# A nanobody against a Clostridium restriction endonuclease

A protein surface that mixes nonpolar side chains with acids and bases poses a chemical problem: a binder must cover the greasy parts without stripping water from charges that it cannot pair. The target here, a restriction endonuclease from Clostridium gasigenes, offered such a surface. All structures and binding effects below were inferred by computation, and none was measured.

Target sequence: MSGYEFEDFISKLFKKMGYSTSVTKRSGDQGIDVIVEKGDSKIGVQAKCYSGSVGNKAIQETVAGLRFYNCNKGLVVTNNYFTKSAVELAQINDIVLWDRTMLKQKINELF

Starting nanobody: QVQLVESGGGLVQAGGSLRLSCAASGFTIRLYNMAWYRQAPGKEREWVAAIESILDEPRYADSVKGRFTISRDNAKNTVYLQMNSLKPEDTAVYYCNVESSGGGGEGYDYWGQGTQVTVSA

Predicted complex (target, then binder):
Amino acid sequence: MSGYEFEDFISKLFKKMGYSTSVTKRSGDQGIDVIVEKGDSKIGVQAKCYSGSVGNKAIQETVAGLRFYNCNKGLVVTNNYFTKSAVELAQINDIVLWDRTMLKQKINELF
Amino acid sequence: QVQLVESGGGLVQAGGSLRLSCAASGFTIRLYNMAWYRQAPGKEREWVAAIESILDEPRYADSVKGRFTISRDNAKNTVYLQMNSLKPEDTAVYYCNVESSGGGGEGYDYWGQGTQVTVSA
């Protein structure tokens, strides 16, 4: 699955949960792939479809993107797992993480 | 060093109310899915309620809908279960849980020691 296919899938997942979604521009984006909105919630989502673990870079990019797009919540989603240092950095920066197991759980809940 | 400590259990008459607390340390509850389970003597542990990290939406087992309310106070790093209109069937040890897959990496799948709730007829 390509990164663009994964972003589109994540957008569809949130739409099924009743959220408005918009995919950011692919070139020149600011570390956020999908913006998800419902009520007062504006979530900046970075979607990473990697063969390996997701590291600190993804967290750093997400933090910057939240400020750029004026999001009040941040989420990094992957079809894989996060490194220990990425988990620690996400906790410090108040970023929620969805790894493969959590993503599978959300899919099962909706289908 | 992840710890979950439940409190607020006790003996209450049917129709009464109790509020359970789950104090968490070693992680930030805001970033993880938190849940309550219960286990009556001789029965399997069953899910009662959950509150999701990013969506902040509570979910309930059918047997407790309309009677129980899960909530959290992120400043106190504490999850609550408000139990109203209690029935003898609600008698169980209640456990707090953090879901390991909700936070990435090796995750957290930890349980507290439990707090006893006893509802007399």

Numbering is sequential along each chain and follows no antibody scheme. Every replacement was made in the binder, and each mutant was compared with the baseline, the best design up to that point.

## CDR1 and CDR3 across the site

The first mutant combined Arg30Lys and Asn33Asp in CDR1. Arg30 had formed a salt bridge with target Asp94, while Asn33 only grazed target Met102. The pair ranked higher and became the baseline. Lys30 kept the bridge, Asp33 formed another with target Lys106, and binder Glu106 paired with target Lys84. Giving Lys106 an acidic partner plausibly helped, although this mutant could not apportion the credit.

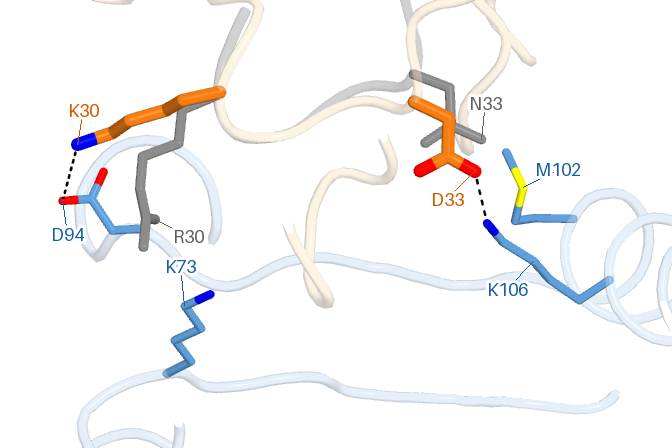
Arg30Lys and Asn33Asp, with old side chains in gray, new ones in orange, and target Asp94, Met102 and Lys106 in blue. The close-ups each come from a single predicted structure, whose polar contacts are dashed; a bond that most other predictions lack is treated as absent in the text.

Leu31Asn and Ser101Gly removed a leucine resting against target Gln91 and Asp94 and a serine hydrogen-bonded to target Asp99. Predicted affinity was far lower. The binder could not be placed reliably, so there were no new contacts to interpret.

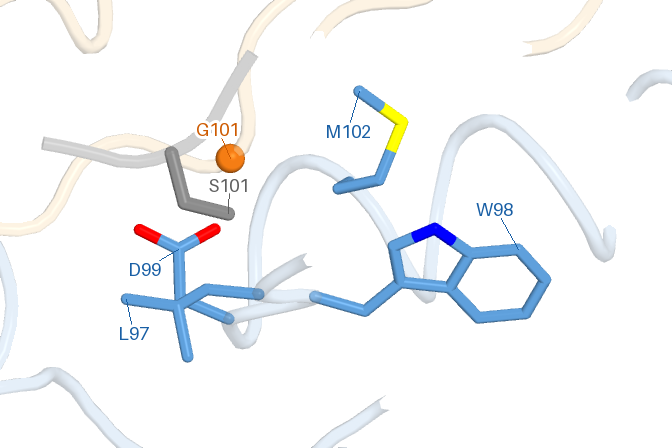
Ser101Gly beside target Leu97, Trp98, Asp99 and Met102.

Leu31Asn was then paired with Gly103Arg, at a glycine that skimmed target Phe82, Thr83, Lys84 and Val87. This mutant ranked lower, again without a trustworthy bound structure. Suspicion fell on the shared loss of Leu31, though it was never tested alone.

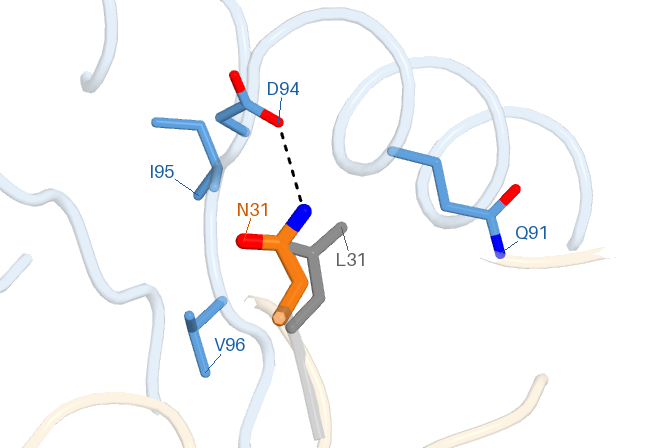
Leu31Asn near target Gln91, Asp94 and Val96.

Ser101Trp and Gly105Gln enlarged two CDR3 residues, the serine bonded to target Asp99 and a glycine brushing target Tyr81. Together they were predicted to impair binding. The tryptophan lay against target Val87 and the glutamine stayed marginal, while binder Gly104 lost its backbone hydrogen bond with target Phe82 and binder Glu106 lost its salt bridge. The added bulk probably displaced the loop.

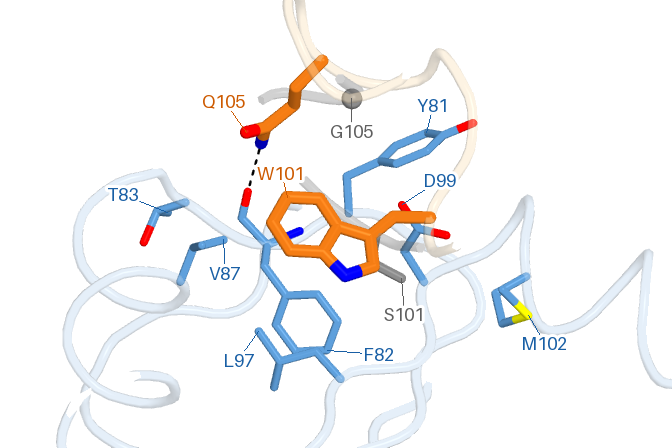
Ser101Trp and Gly105Gln with target Tyr81, Phe82, Val87 and Asp99.

## The CDR1 salt bridges and the CDR2 tip

Asp33Ser removed the charge facing target Lys106, and the accompanying Leu55Ile reshaped a side chain nestled against target Phe14, Met17 and Tyr19. Predicted affinity was lower. Ile55 kept those neighbours and added target Trp98, while Ser33 offered Lys106 a hydrogen bond, probably a poor substitute for an ion pair.

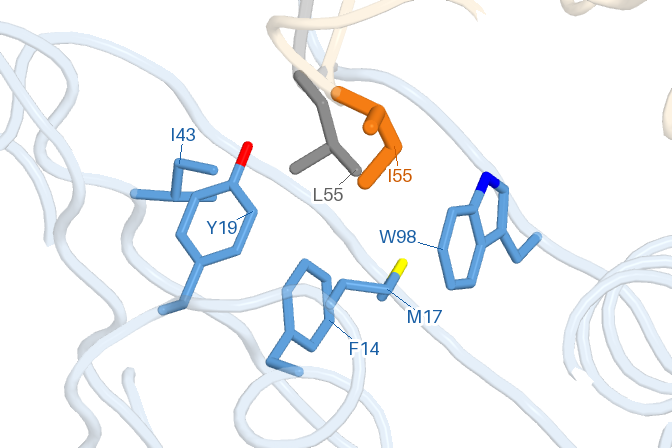
Leu55Ile among target Phe14, Met17, Tyr19 and Trp98.

Asp33Ser alone tested the bridge to target Lys106 more cleanly. It also ranked lower. Binder Ser33 and Glu99 both settled against target Met102, apparently without making up for the lost charge pairing. This supported a role for Asp33 and left the effect of Leu55Ile unresolved.

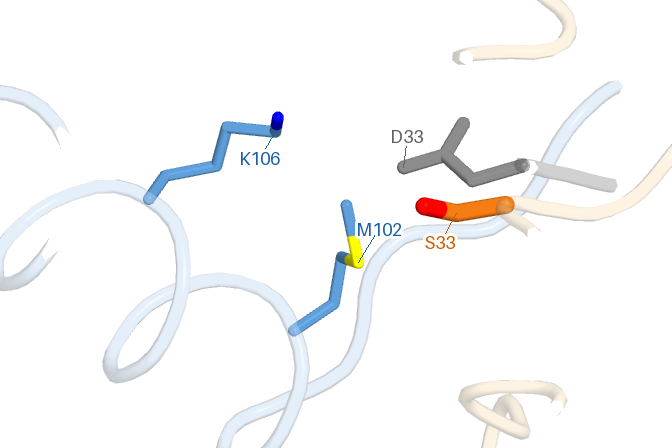
Asp33Ser with target Met102 and Lys106.

Lys30Gly and Leu31Thr changed the lysine paired with target Asp94 and the leucine touching target Gln91 and Asp94. The combination was predicted to impair binding. Gly30 made no lasting contact, Thr31 met target Asp94 and Val96, and binder Tyr32 leaned on target Gln91. Either the missing salt bridge or the smaller nonpolar surface could have been responsible.

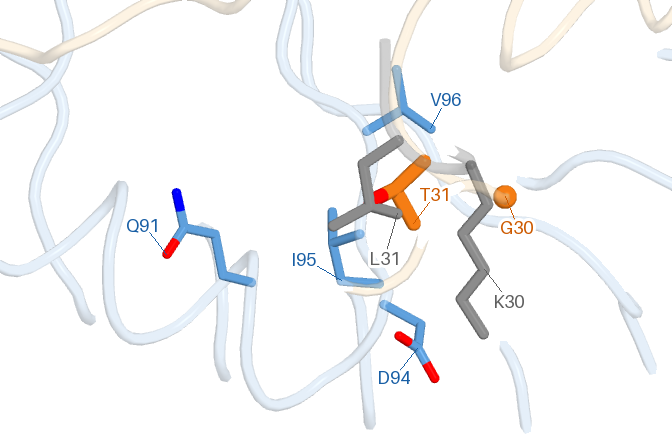
Leu31Thr and Lys30Gly near target Gln91, Asp94 and Val96.

## Around the target helix bearing Met102

Ser100Gly deleted a side chain that scarcely reached target Met102. The mutant ranked higher and became the baseline. Gly100 remained just as peripheral, and binder Glu106 lost its bridge to target Lys84, so the contacts did not explain the gain. Glycine may have permitted a more comfortable backbone conformation.

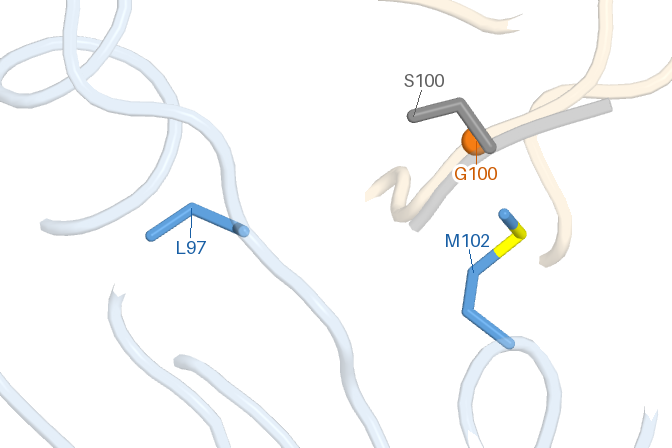
Ser100Gly beside target Leu97 and Met102.

Glu52Tyr and Glu99Leu removed two acids. Glu52 had bridged to target Lys106 but sat near the like charge of target Glu109, and Glu99 had lightly touched target Met102 and Gln105. Predicted affinity was higher, and both replacements were carried forward. Leu99 fitted against Met102 and Gln105, whereas Tyr52 only skirted Lys106 and Glu109, and binder Glu57 lost its bridge to target Lys38. Relief of repulsion and better nonpolar contact were both plausible causes.

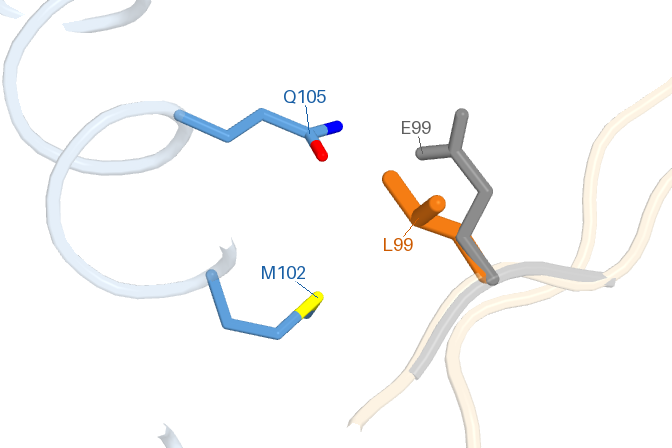
Glu99Leu with target Met102 and Gln105.

Leu99Glu reversed the replacement facing target Met102 and Gln105, together with Ile29Val at a position lacking stable target contact. The ranking was essentially unchanged, and the baseline stayed. Glu99 now hydrogen-bonded to Gln105. Unless Val29 masked a loss, the leucine was dispensable, which suggested that Glu52Tyr had supplied more of the preceding gain.

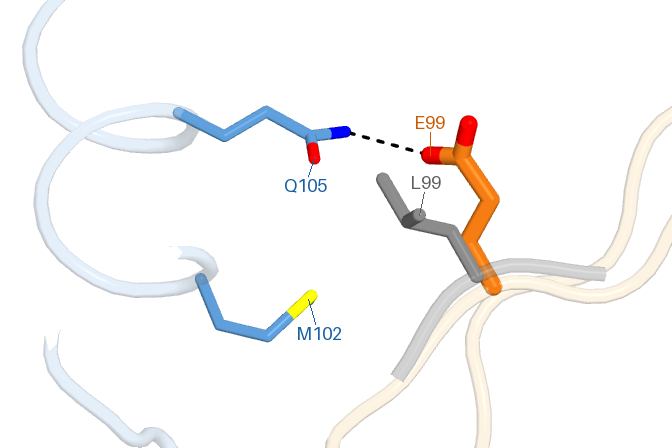
Leu99Glu facing target Met102 and Gln105.

## The flanks of the CDR2 tip

Ser53Met and Asp56His altered a serine lying against target Val96 and an aspartate whose backbone hydrogen-bonded to target Tyr19. The mutant ranked far lower. No dependable complex emerged, so crowding by the larger side chains remained only a conjecture.

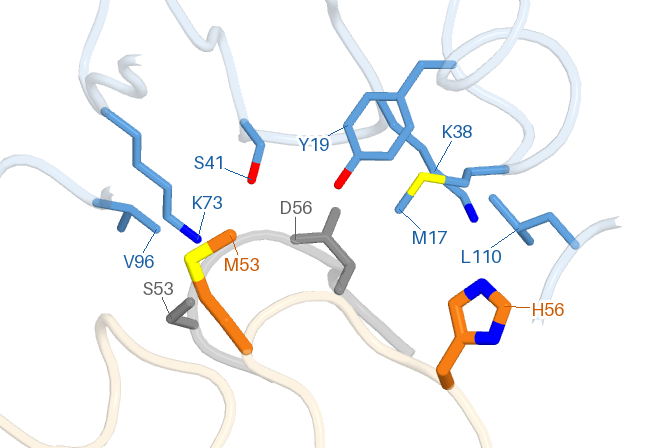
Ser53Met and Asp56His with target Tyr19, Lys38, Lys73 and Val96.

## CDR3 beside target Asp99 and Phe82

Ser101Leu replaced a serine that, in the current baseline, touched target Phe82, Leu97 and Asp99, hydrogen-bonding to the backbones of the latter two and to the Asp99 side chain. This single replacement was predicted to impair binding severely. Leu101 found no stable partner, although binder Leu55 gained contact with target Phe14. Leucine has no hydroxyl and was probably too large for this polar niche.

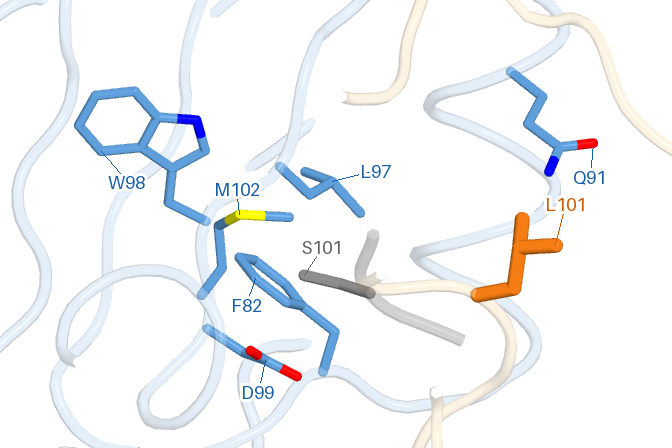
Ser101Leu near target Phe82, Leu97 and Asp99.

The same Ser101Leu was next combined with Gly100Ser, restoring serine at the fringe of target Met102. Predicted affinity was again far lower. Ser100 made closer contact with Met102, but Leu101 remained disengaged, so the neighbouring hydroxyl apparently offered no rescue.

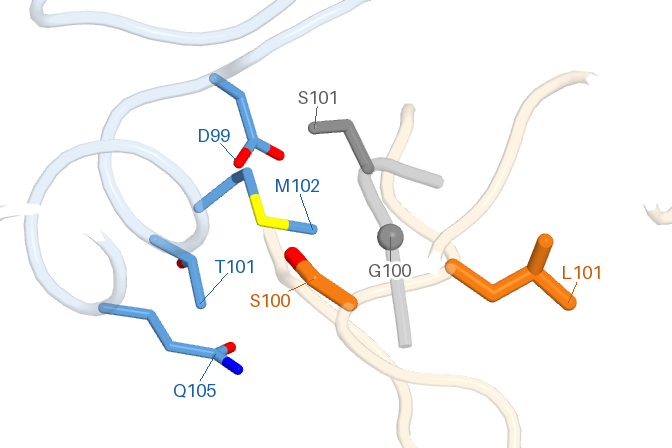
Ser101Leu and Gly100Ser near target Asp99, Thr101 and Met102, with the old binder superimposed on the new pose.

Leu99Phe and Ser101Lys changed the leucine on target Met102 and Gln105 and the serine bonded to target Leu97 and Asp99. This mutant ranked lower. Phe99 extended its reach to target Thr101, and binder Tyr108 hydrogen-bonded to target Asp99, but Lys101 held no contact. The added interactions may have softened the loss of serine, but a nearby acid did not guarantee lysine a salt bridge.

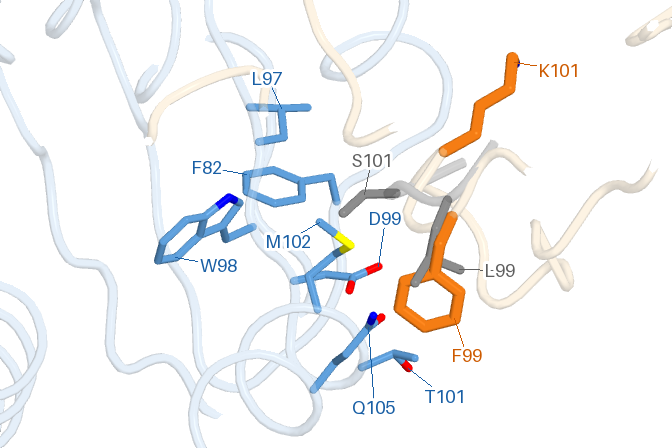
Ser101Lys and Leu99Phe with target Asp99, Thr101, Met102 and Gln105.

Gly104Thr, at the glycine sharing a backbone hydrogen bond with target Phe82, came with Asp33Trp, at the CDR1 partner of target Lys106. A large impairment of binding was predicted. Both interactions vanished: Thr104 lay against target Lys84, and Trp33 spread over target Trp98, Met102, Gln105 and Lys106. Binder Tyr52 gained contacts, but binder Ile54, Asp56 and Leu99 each lost some. Broader coverage seemingly could not replace specific polar pairings.

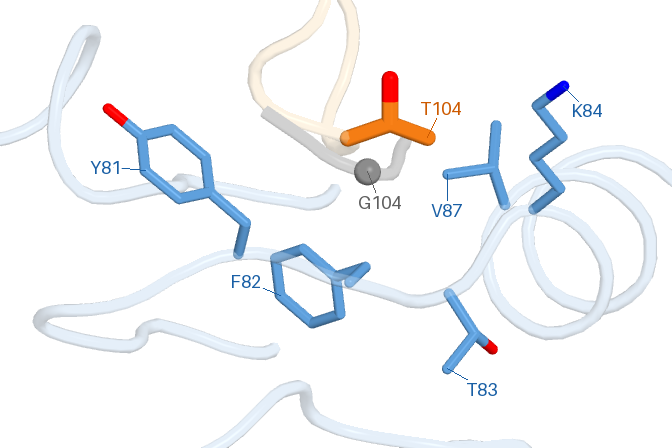
Gly104Thr beside target Phe82, Thr83 and Lys84.

Gly104Leu and Gly105Arg added side chains to the glycines that bonded to target Phe82 and grazed target Tyr81. The result ranked far lower. Neither new residue held onto the target, binder Ser101 lost target Leu97, and binder Leu99 lost target Met102. The loop may have needed glycine's small size or backbone freedom to lie close.

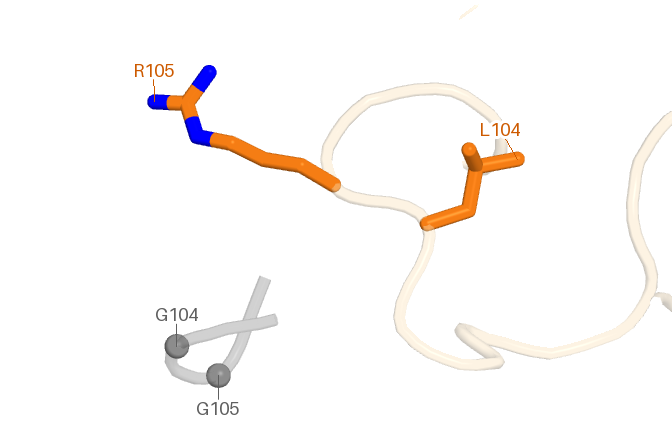
Gly104Leu and Gly105Arg, with the old binder superimposed on the new pose and no target residue near enough to draw.

## The loops around target Gln91

Leu31Ser and Tyr32Leu replaced the leucine against target Gln91 and Asp94 and the tyrosine hydrogen-bonded to Gln91. Predicted affinity was much lower. Ser31 retained only Asp94, Leu32 hardly reached Gln91, and the binder shifted. Despite new hydrogen bonds elsewhere, binder Asp33 lost its salt bridge, and binder Ser53 and Ile54 left target Val96 and Phe14, respectively. The original pair probably helped to orient the whole nanobody.

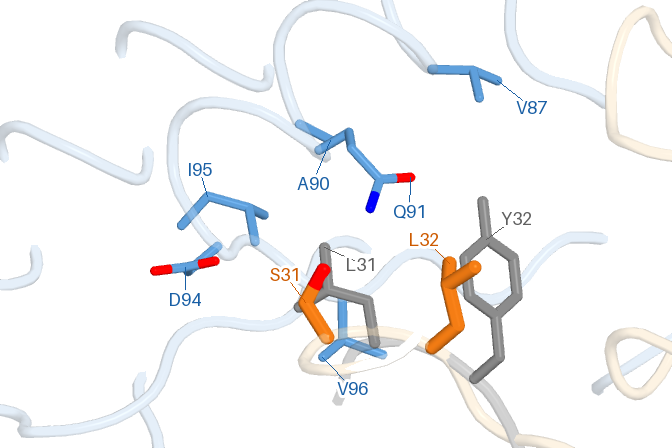
Leu31Ser and Tyr32Leu with target Val87, Gln91 and Asp94.

Ser101Glu and Tyr108Arg introduced charges at the serine bonded to target Leu97 and Asp99 and at a tyrosine brushing target Gln91. The mutant ranked far below the baseline. Glu101 sat close to the negative Asp99, Arg108 had no consistent partner, and the losses elsewhere included the bond from binder Gly104 to target Phe82. Repulsion likely compounded the loss of the small serine.

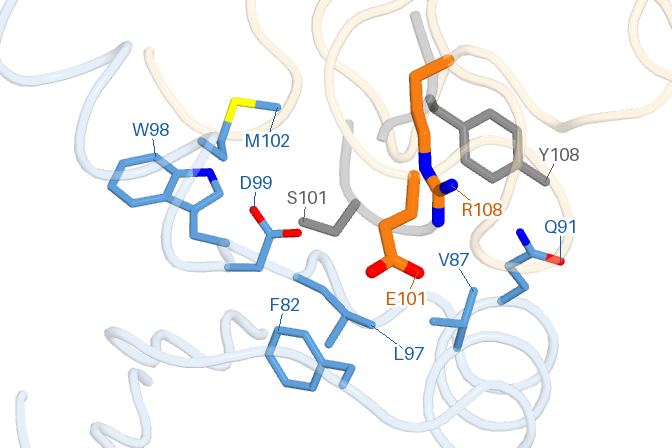
Ser101Glu and Tyr108Arg near target Phe82, Gln91, Leu97 and Asp99.

## The interface as a whole

The best design carried Arg30Lys, Asn33Asp, Glu52Tyr, Glu99Leu and Ser100Gly. It ranked far higher than the starting nanobody, and its interface was predicted with moderate confidence.

Final sequence: QVQLVESGGGLVQAGGSLRLSCAASGFTIKLYDMAWYRQAPGKEREWVAAIYSILDEPRYADSVKGRFTISRDNAKNTVYLQMNSLKPEDTAVYYCNVLGSGGGGEGYDYWGQGTQVTVSA

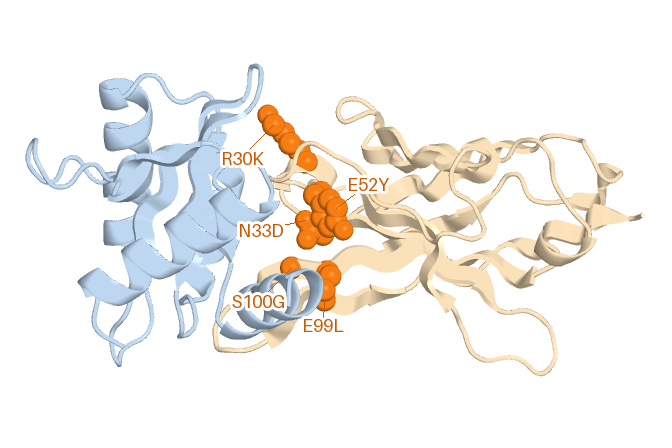
The final complex, with the target in pale blue, the binder in pale orange and side chains differing from the start as orange spheres.

The predictions favored closely fitted polar groups around a nonpolar CDR2 tip. Single replacements supported three binder choices: an acid at 33 for target Lys106, glycine at 100, and a small, hydrogen-bonding serine at 101 for target Leu97 and Asp99. In the modelled complex, binder Ile54 and Leu55 covered the hydrophobic patch around target Phe14, Tyr19 and Trp98, though their ideal side chains were not established.

Paired replacements gave more tentative support to a base at binder position 30 for target Asp94, to binder Leu31 and Tyr32 against target Gln91, and to binder Gly104 beside target Phe82. They also favored keeping binder Ser53 and Asp56 and placing a neutral residue at 52, while position 99 appeared to accept leucine or glutamate. The predictions disfavored bulk or charge at binder position 101, larger residues in the glycine run from 103 to 105, and extra surface contact bought at the cost of the Lys106 salt bridge or the CDR3 hydrogen bonds.